A phenylalanine, flanked by a tryptophan and a tyrosine, marked a helical stretch of the target, a methyltransferase from Actinomycetes. Around this aromatic patch lay loops bearing several aspartates. The starting design was a helical minibinder of 74 residues.

Target sequence: MTTPPHRTRLTFHGPLSETRADALVRRLTRHRPSTVLDIGCGSGELMLRVLAAAPGATGTGVDLDAGDLARGRKAAEERGLASRVRFVEESATGTTRGPAGLVLCVGSSQALGDRLPEALAELRRLVTDHGRVLLGEGFWERTPTPDELSRMWPDAAATDHPDLATLIGMAVDAGFRPEWTETASLDEWEAFESGYLADTEVWLAAHPRHPLAEETRQRVDRHRARWLTYRGVLGLAYLTLVPTA

Starting sequence: MSREEFRKVRRVLARHFGFLFNVPEELVEAVEELSDDPEFKEWLRRGVRETGRRLSAASVQRIVDEIRKELAKE

In silico complex, binder last:
Amino acid sequence: MTTPPHRTRLTFHGPLSETRADALVRRLTRHRPSTVLDIGCGSGELMLRVLAAAPGATGTGVDLDAGDLARGRKAAEERGLASRVRFVEESATGTTRGPAGLVLCVGSSQALGDRLPEALAELRRLVTDHGRVLLGEGFWERTPTPDELSRMWPDAAATDHPDLATLIGMAVDAGFRPEWTETASLDEWEAFESGYLADTEVWLAAHPRHPLAEETRQRVDRHRARWLTYRGVLGLAYLTLVPTA
Amino acid sequence: MSREEFRKVRRVLARHFGFLFNVPEELVEAVEELSDDPEFKEWLRRGVRETGRRLSAASVQRIVDEIRKELAKE
Repeated sequence: MTTPPHRTRLTFHGPLSETRADALVRRLTRHRPSTVLDIGCGSGELMLRVLAAAPGATGTGVDLDAGDLARGRKAAEERGLASRVRFVEESATGTTRGPAGLVLCVGSSQALGDRLPEALAELRRLVTDHGRVLLGEGFWERTPTPDELSRMWPDAAATDHPDLATLIGMAVDAGFRPEWTETASLDEWEAFESGYLADTEVWLAAHPRHPLAEETRQRVDRHRARWLTYRGVLGLAYLTLVPTA
Repeated sequence: MSREEFRKVRRVLARHFGFLFNVPEELVEAVEELSDDPEFKEWLRRGVRETGRRLSAASVQRIVDEIRKELAKE
């Protein structure tokens, strides 16, 4: 192939290792959920692993990405899960899906509300009593400097994310107790950002004078520079939340 | 386009692609065409993580229409 690749080496479309995914699945299935709702499910990889570990459970994944949903349906068939899961092409905004015993919302809270308190209120409505929510949400590991903000993305602001204590406090204010708190490691961020670019970087090394090489190189270099600016500053929390009675 | 309008575009994209802004290339191209403003085009390209081509034309159009609705609000 002589054109830049359009593929990634990612299983998850976020900083999530196999080891953490396995641990999350074990924690989330301890309470034997009967129903799972995955908000912004993509290809539904985490949901499918939960269903595989929770015999009899059924799942619904909601996303607008038809290509991801098709990949999810194929994976479900290959794993013998097709009869227990639905992938629905629809917006999660104002969703009538649920309530469910387990709600997954990893990096997708904006689908439920433009501001985090609104999204958390929706998550509280979407989870049954005695259920669980897995919330994957961005936070600042430390306050970024103005120089760091200026090199991240346009109009990046310290107010874009809470710190971890504030994030957890918001979840408590919304009617949850944090059963478990985790944050993505630097290794997980490295695997995520490298996995996005790896095939394109290999292509660039092999095709330095291709007509598309200069444009591709500039795009890739900007992406990497942005990541290396926010590395260790932008975090992703994985919160296992229990609704309060 | 104003900075407030730029932020409306970002809000809609966040609804569909989350805070990491992993936005398929065909959608970035379609959104870019909403304005001839070179500042908007630069803002958009710098503000998203452009990833392969993954969306149907129908999904692209639905999101573009949502952006138009958001831009029409006061």

All structures and outcomes here were computed rather than measured, with each substitution's effect inferred from how favorable the predicted interface looked.

At the start, the binder's loop residue F19 lay among target G107, G138, H161, L234 and L236, while its neighbor L20 rested on target W189 and F192. Binder R49 also reached the aromatic patch, and other arginines paired with the target's aspartates. Each trial altered the best design so far, the incumbent, and was compared with it. Substitutions always refer to the binder.

Trial 1, R46L/R54Q, left predicted affinity about unchanged. In helix 3, L46 kept the arginine's contacts with target P154 and R226 and added R222. In the loop, Q54 gave up salt bridges to target D65 and D68, but also removed a positive charge near target R71. Binder R53 took over the bridge to D68, perhaps compensating. The starting design remained the incumbent.

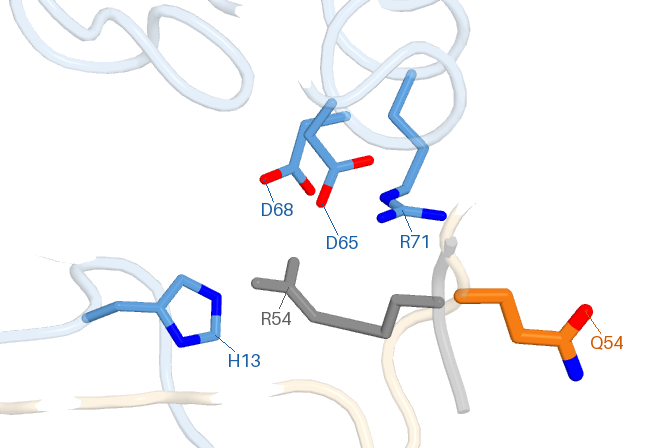
R54Q beside target H13, D65, D68 and R71, with the old side chain gray, the new one orange and target residues blue. Only one of the repeated predictions is pictured each time, with dashes for its possible hydrogen bonds; some don't hold up in repeat predictions, and the text doesn't count them.

For trial 2, R15H/L20F, the predicted effect was negative. In helix 1, H15 traded a salt bridge with target D114 for a hydrogen bond to T93, and binder R11 also left D114. F20 retained target W189 and F192 while spreading onto G14, P15 and L236. The broader packing may not have repaid the lost charge pairing, or the ring may have fitted poorly. Neither substitution was kept.

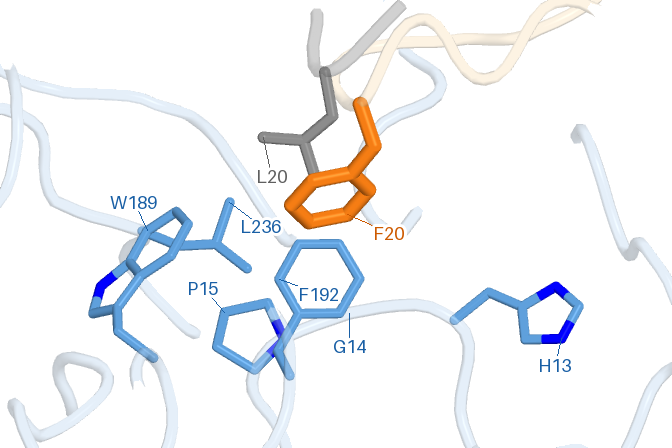
L20F among target H13, G14, P15, W189, F192 and L236.

With N22F/R54N in trial 3, the modelled interaction got stronger. Loop residue N22 had only grazed target H13, F192 and Y196, whereas phenylalanine settled against them, as suits an aromatic ring among other rings. N54 replaced the arginine's salt bridges with a hydrogen bond to target D65 and a backbone hydrogen bond to A66. Elsewhere, binder E42 paired with target R222, although R49 lost its hydrogen bonds. Either substitution could have supplied the gain, and both entered the incumbent.

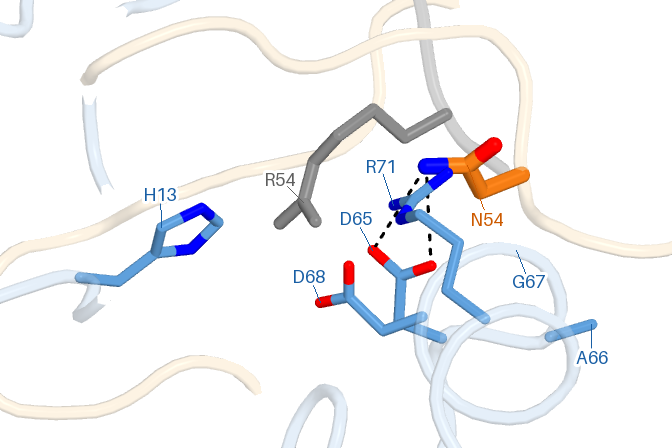
R54N with target H13, D65, A66, G67, D68 and R71.

Trial 4, V48A, was expected to reduce affinity sharply. Neither side chain at this loop position touched the target consistently, so direct contacts did not explain the result. Binder N54 lost its hydrogen bond and packing with target D65, hinting that the loop had shifted. The incumbent kept its valine.

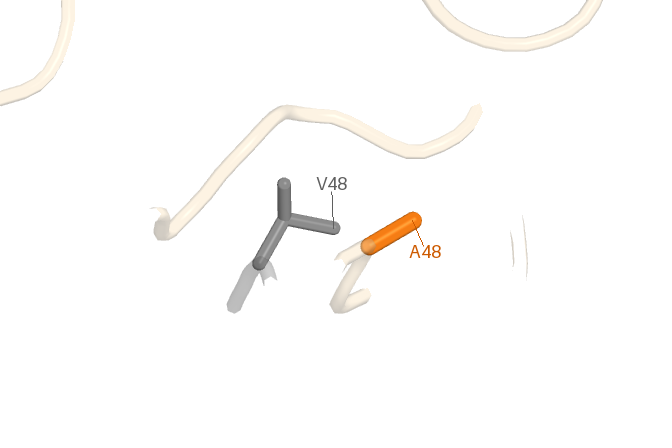
V48A, with no target residue close enough to be drawn.

Trial 5 combined R10E/L20R/R46Q, and the predicted effect was strongly negative. In helix 1, R10 had lain against target W153, whereas E10 put a negative charge near D155. R20 abandoned target W189 and F192 for W153, and Q46 lost P154. Binder F19 also slipped off target G138 and L236. Charge repulsion and disrupted hydrophobic packing were both plausible causes, and the set was dropped.

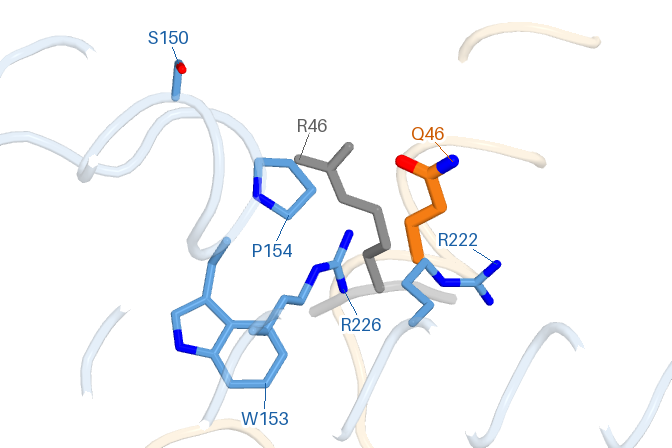
R46Q near target S150, W153, P154, R222 and R226.

The modelled interaction weakened in trial 6, G52Y. The loop glycine had made no lasting target contact, while tyrosine reached target H6 and R7. However, binder E42 lost its bridge to target R222. Glycine allows backbone shapes that other residues resist, so the new packing may have cost the loop its preferred shape. G52 stayed.

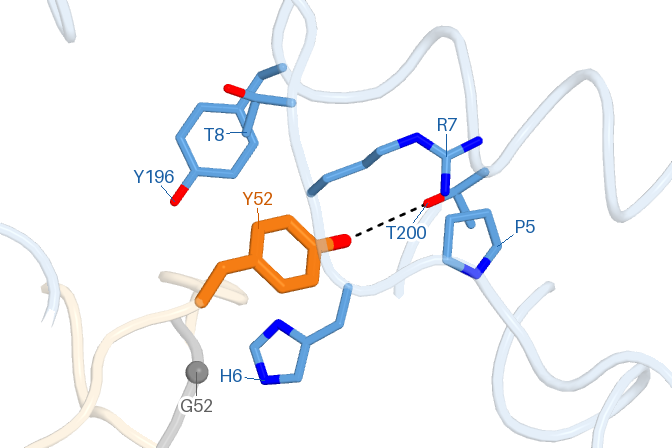
G52Y alongside target P5, H6, R7, T8, Y196 and T200.

In trial 7, F19Y/R45N was expected to lower affinity greatly. Y19 kept the backbone hydrogen bond to target G107 but lost L234, and binder L20 came off target W189. In helix 3, N45 gained a hydrogen bond involving backbone with target H223, where arginine had no stable contact. The tyrosine's hydroxyl may have been awkward in a largely nonpolar pocket, though its effect was not isolated. The incumbent stood.

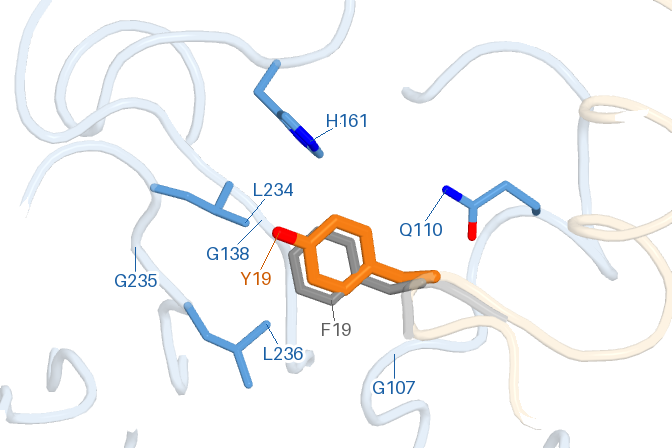
F19Y among target G107, Q110, G138, H161, L234, G235 and L236.

The predicted effect of trial 8, H16Y/E42A, was neutral. In helix 1, Y16 retained the histidine's contact with target L64 and added S91. In helix 3, A42 surrendered the salt bridge to target R222, while binder R10 gained one with D155. Both positions seemed tolerant, unless their effects cancelled. Neither change was adopted.

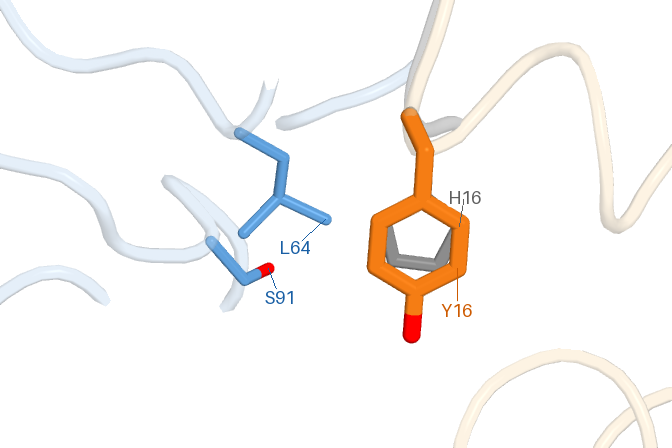
H16Y next to target L64 and S91.

Trial 9, R15E/H16N/N54D, made the modelled interaction much weaker. E15 turned the salt bridge with target D114 into a meeting of like charges. D54 similarly faced target D65, losing the asparagine's hydrogen bonds to D65 and A66. N16 still touched target L64. Placing carboxylates beside aspartates was the likeliest problem, and the incumbent was retained.

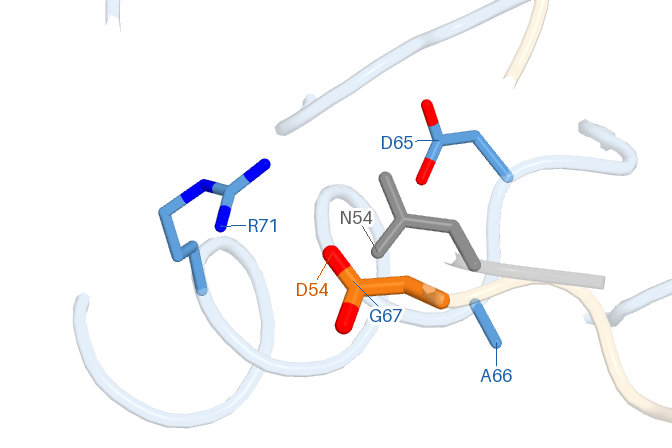
N54D near target D65, A66, G67 and R71.

A large drop in affinity was predicted for trial 10, R3T/R7K/R49L. The helix 1 substitutions changed little locally: position 3 still skimmed target D155, and position 7 still lay against it. In the loop, L49 kept target Y196 and H223 but lost F192 and the salt bridge to E193. Arginine can lie along aromatic rings while pairing its tip with an acid, so losing that dual role probably contributed. All three were discarded.

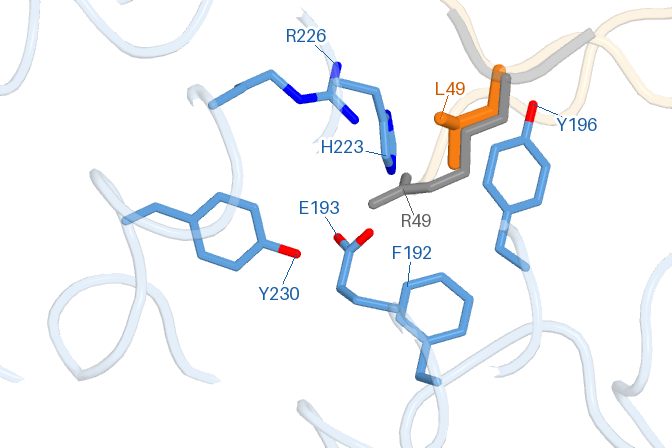
R49L with target F192, E193, Y196, H223, R226 and Y230.

For L20D/F22S/S59D in trial 11, the predicted effect was severely negative. The binder could not be placed reliably, so its new contacts were unknown. Previously, L20 and F22 had covered the target's aromatic patch, and S59 in helix 4 had brushed target E89. Stripping the hydrophobic side chains and adding an acid near a glutamate could each have hurt. The incumbent was unchanged.

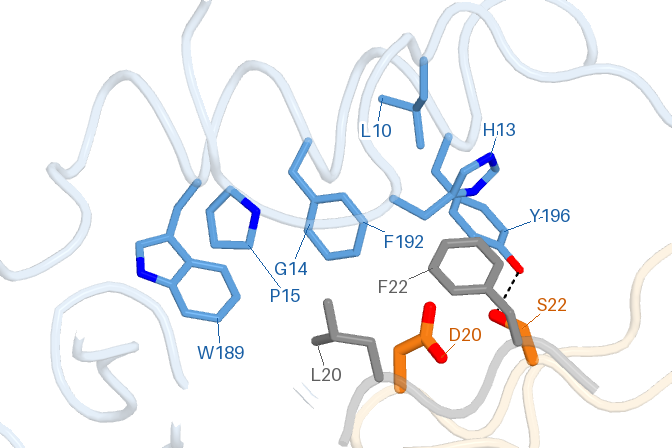
L20D/F22S with target L10, H13, G14, P15, W189, F192 and Y196.

Trial 12, A14K, was expected to reduce affinity substantially. Like alanine, lysine at this helix 1 position lay against target Q110. Farther away, new contacts appeared, but binder R49 left target F192, N54 lost its hydrogen bond to D65, and E42 parted from R222. A larger side chain may have forced the binder to sit differently. Alanine was retained.

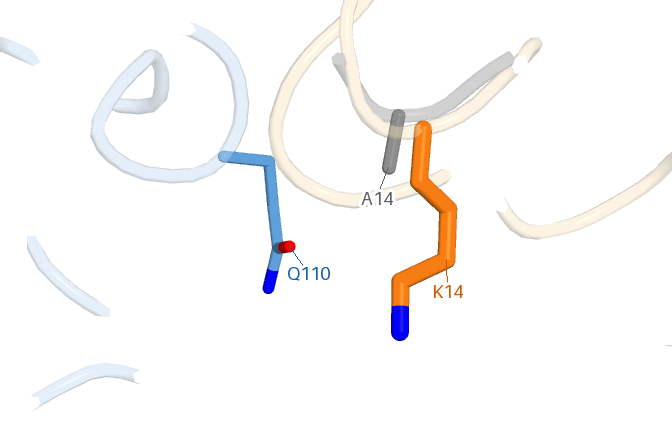
A14K against target Q110.

H16Y/F19M/L20V, in trial 13, weakened the modelled interaction. Y16 again touched target L64 and S91. M19 kept its backbone hydrogen bond but no longer packed against target G107 or H161, and the shorter V20 reached F192 without W189. Since H16Y had appeared in a neutral trial, the loop substitutions were the likelier cause, suggesting that shape mattered as well as hydrophobicity. None was carried forward.

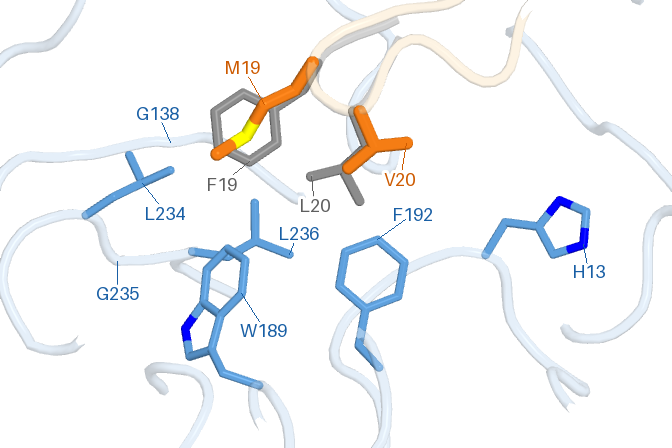
F19M/L20V among target H13, G138, W189, F192, L234, G235 and L236.

Trial 14, R46H, was expected to enhance affinity. The arginine had lain against target P154 and R222, whereas histidine rested on R219 and R222. Binder R10 also gained a salt bridge to target D155, and F22 reached target L10. A compact, mostly uncharged ring plausibly suited these arginine neighbors. Removing charge was not necessarily enough, since leucine and glutamine here had brought no gain in their combinations. H46 joined the incumbent.

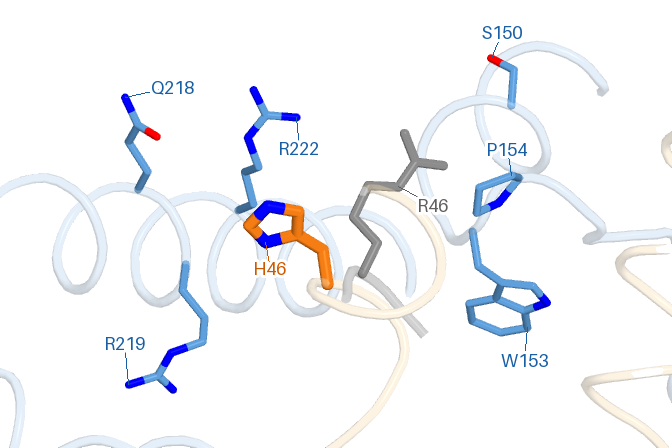
R46H near target S150, W153, P154, Q218, R219 and R222.

The predicted effect was positive for trial 15, V48A/T51K/I63L. Loop residue T51 had hardly reached target D65, but lysine formed salt bridges with D65 and D68. In helix 4, L63 rested on target L64, which isoleucine had only brushed. A48, like valine, merely grazed target Y196. The lysine offered the clearest explanation, although it was not isolated. V48A had been harmful alone on an earlier incumbent, so it was either outweighed or tolerated in this setting. All three were carried forward.

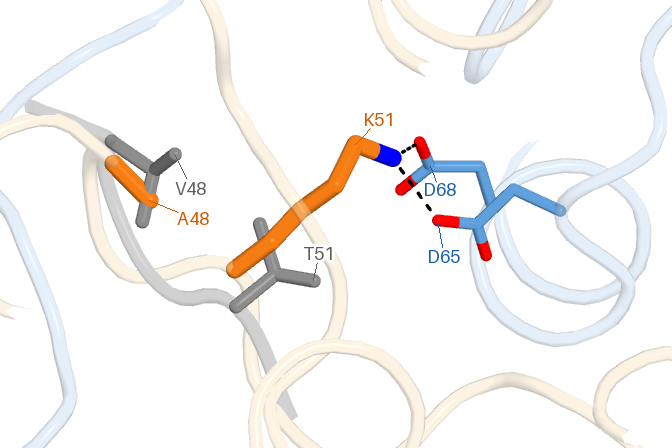
T51K/V48A with target D65 and D68.

In trial 16, A14V/F19Y/F22L made the modelled interaction far weaker. V14 still met target Q110. Y19, however, lost the backbone hydrogen bond to target G107 and kept only H161 of its former partners, adding Q110. L22 held target Y196 but lost H13 and F192. Erosion of the aromatic packing probably mattered, perhaps compounded by extra bulk at position 14. The incumbent stayed in place.

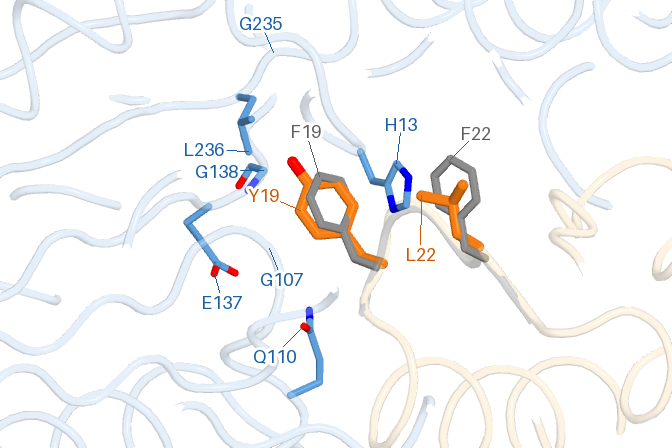
F19Y/F22L with target H13, G107, Q110, E137, G138, G235 and L236.

Trial 17, R7E/R10Q, was expected to cut affinity steeply. No dependable arrangement of the complex emerged, leaving the explanation uncertain. In the incumbent's helix 1, R7 had hydrogen-bonded to the backbone of target D155 and paired with D160, while R10 paired with D155. Reversing one charge and removing the other presumably undermined the fit to this acidic loop. Both arginines were kept.

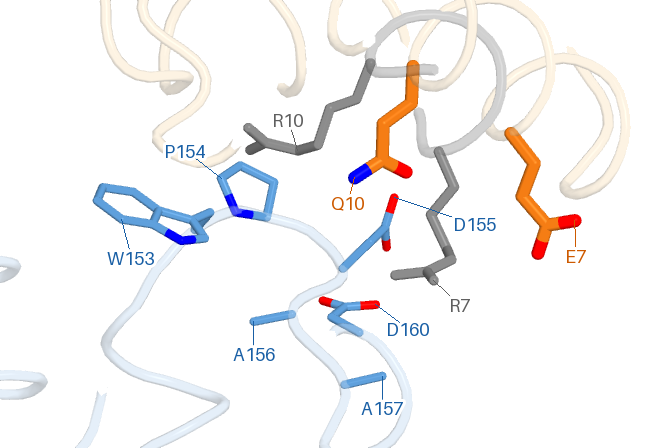
R7E/R10Q beside target W153, P154, D155, A156, A157 and D160.

The best design overall came from trial 15 and carried N22F/R46H/V48A/T51K/R54N/I63L. Its predicted affinity was far higher than the starting design's, and its interface was modelled with confidence.

Final sequence: MSREEFRKVRRVLARHFGFLFFVPEELVEAVEELSDDPEFKEWLRHGAREKGRNLSAASVQRLVDEIRKELAKE

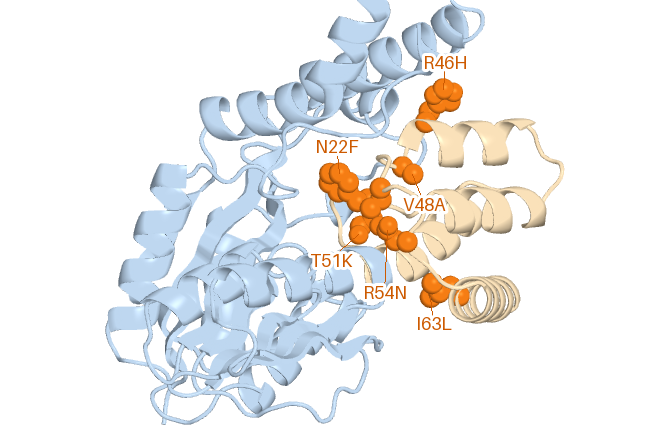
The final complex, with the target pale blue, the binder pale orange and side chains that differ from the start shown as orange spheres.

For this target, the predictions favored a closely fitted hydrophobic center: binder F19 in the pocket lined by target G107, G138, H161, L234 and L236, binder L20 on target W189 and F192, and binder F22 against target H13, F192 and Y196. Binder R49 bordered that center, combining aromatic packing with a salt bridge to target E193.

Around it, they favored positive side chains facing the target's acids: binder R7 and R10 at target D155 and D160, R15 at D114, and K51 at D65 and D68. Neutral residues suited other spots, with binder N54 hydrogen-bonding to target D65, H46 lying against target R222, and L63 against target L64. Many of these preferences rested on combined substitutions, so individual contributions remained uncertain.

The predictions argued against acids facing the target's aspartates, polar or differently shaped replacements at binder positions 19, 20 and 22, and added bulk at A14 or G52. They also called for care at position 48, where a side chain with almost no target contact still changed the modelled outcome.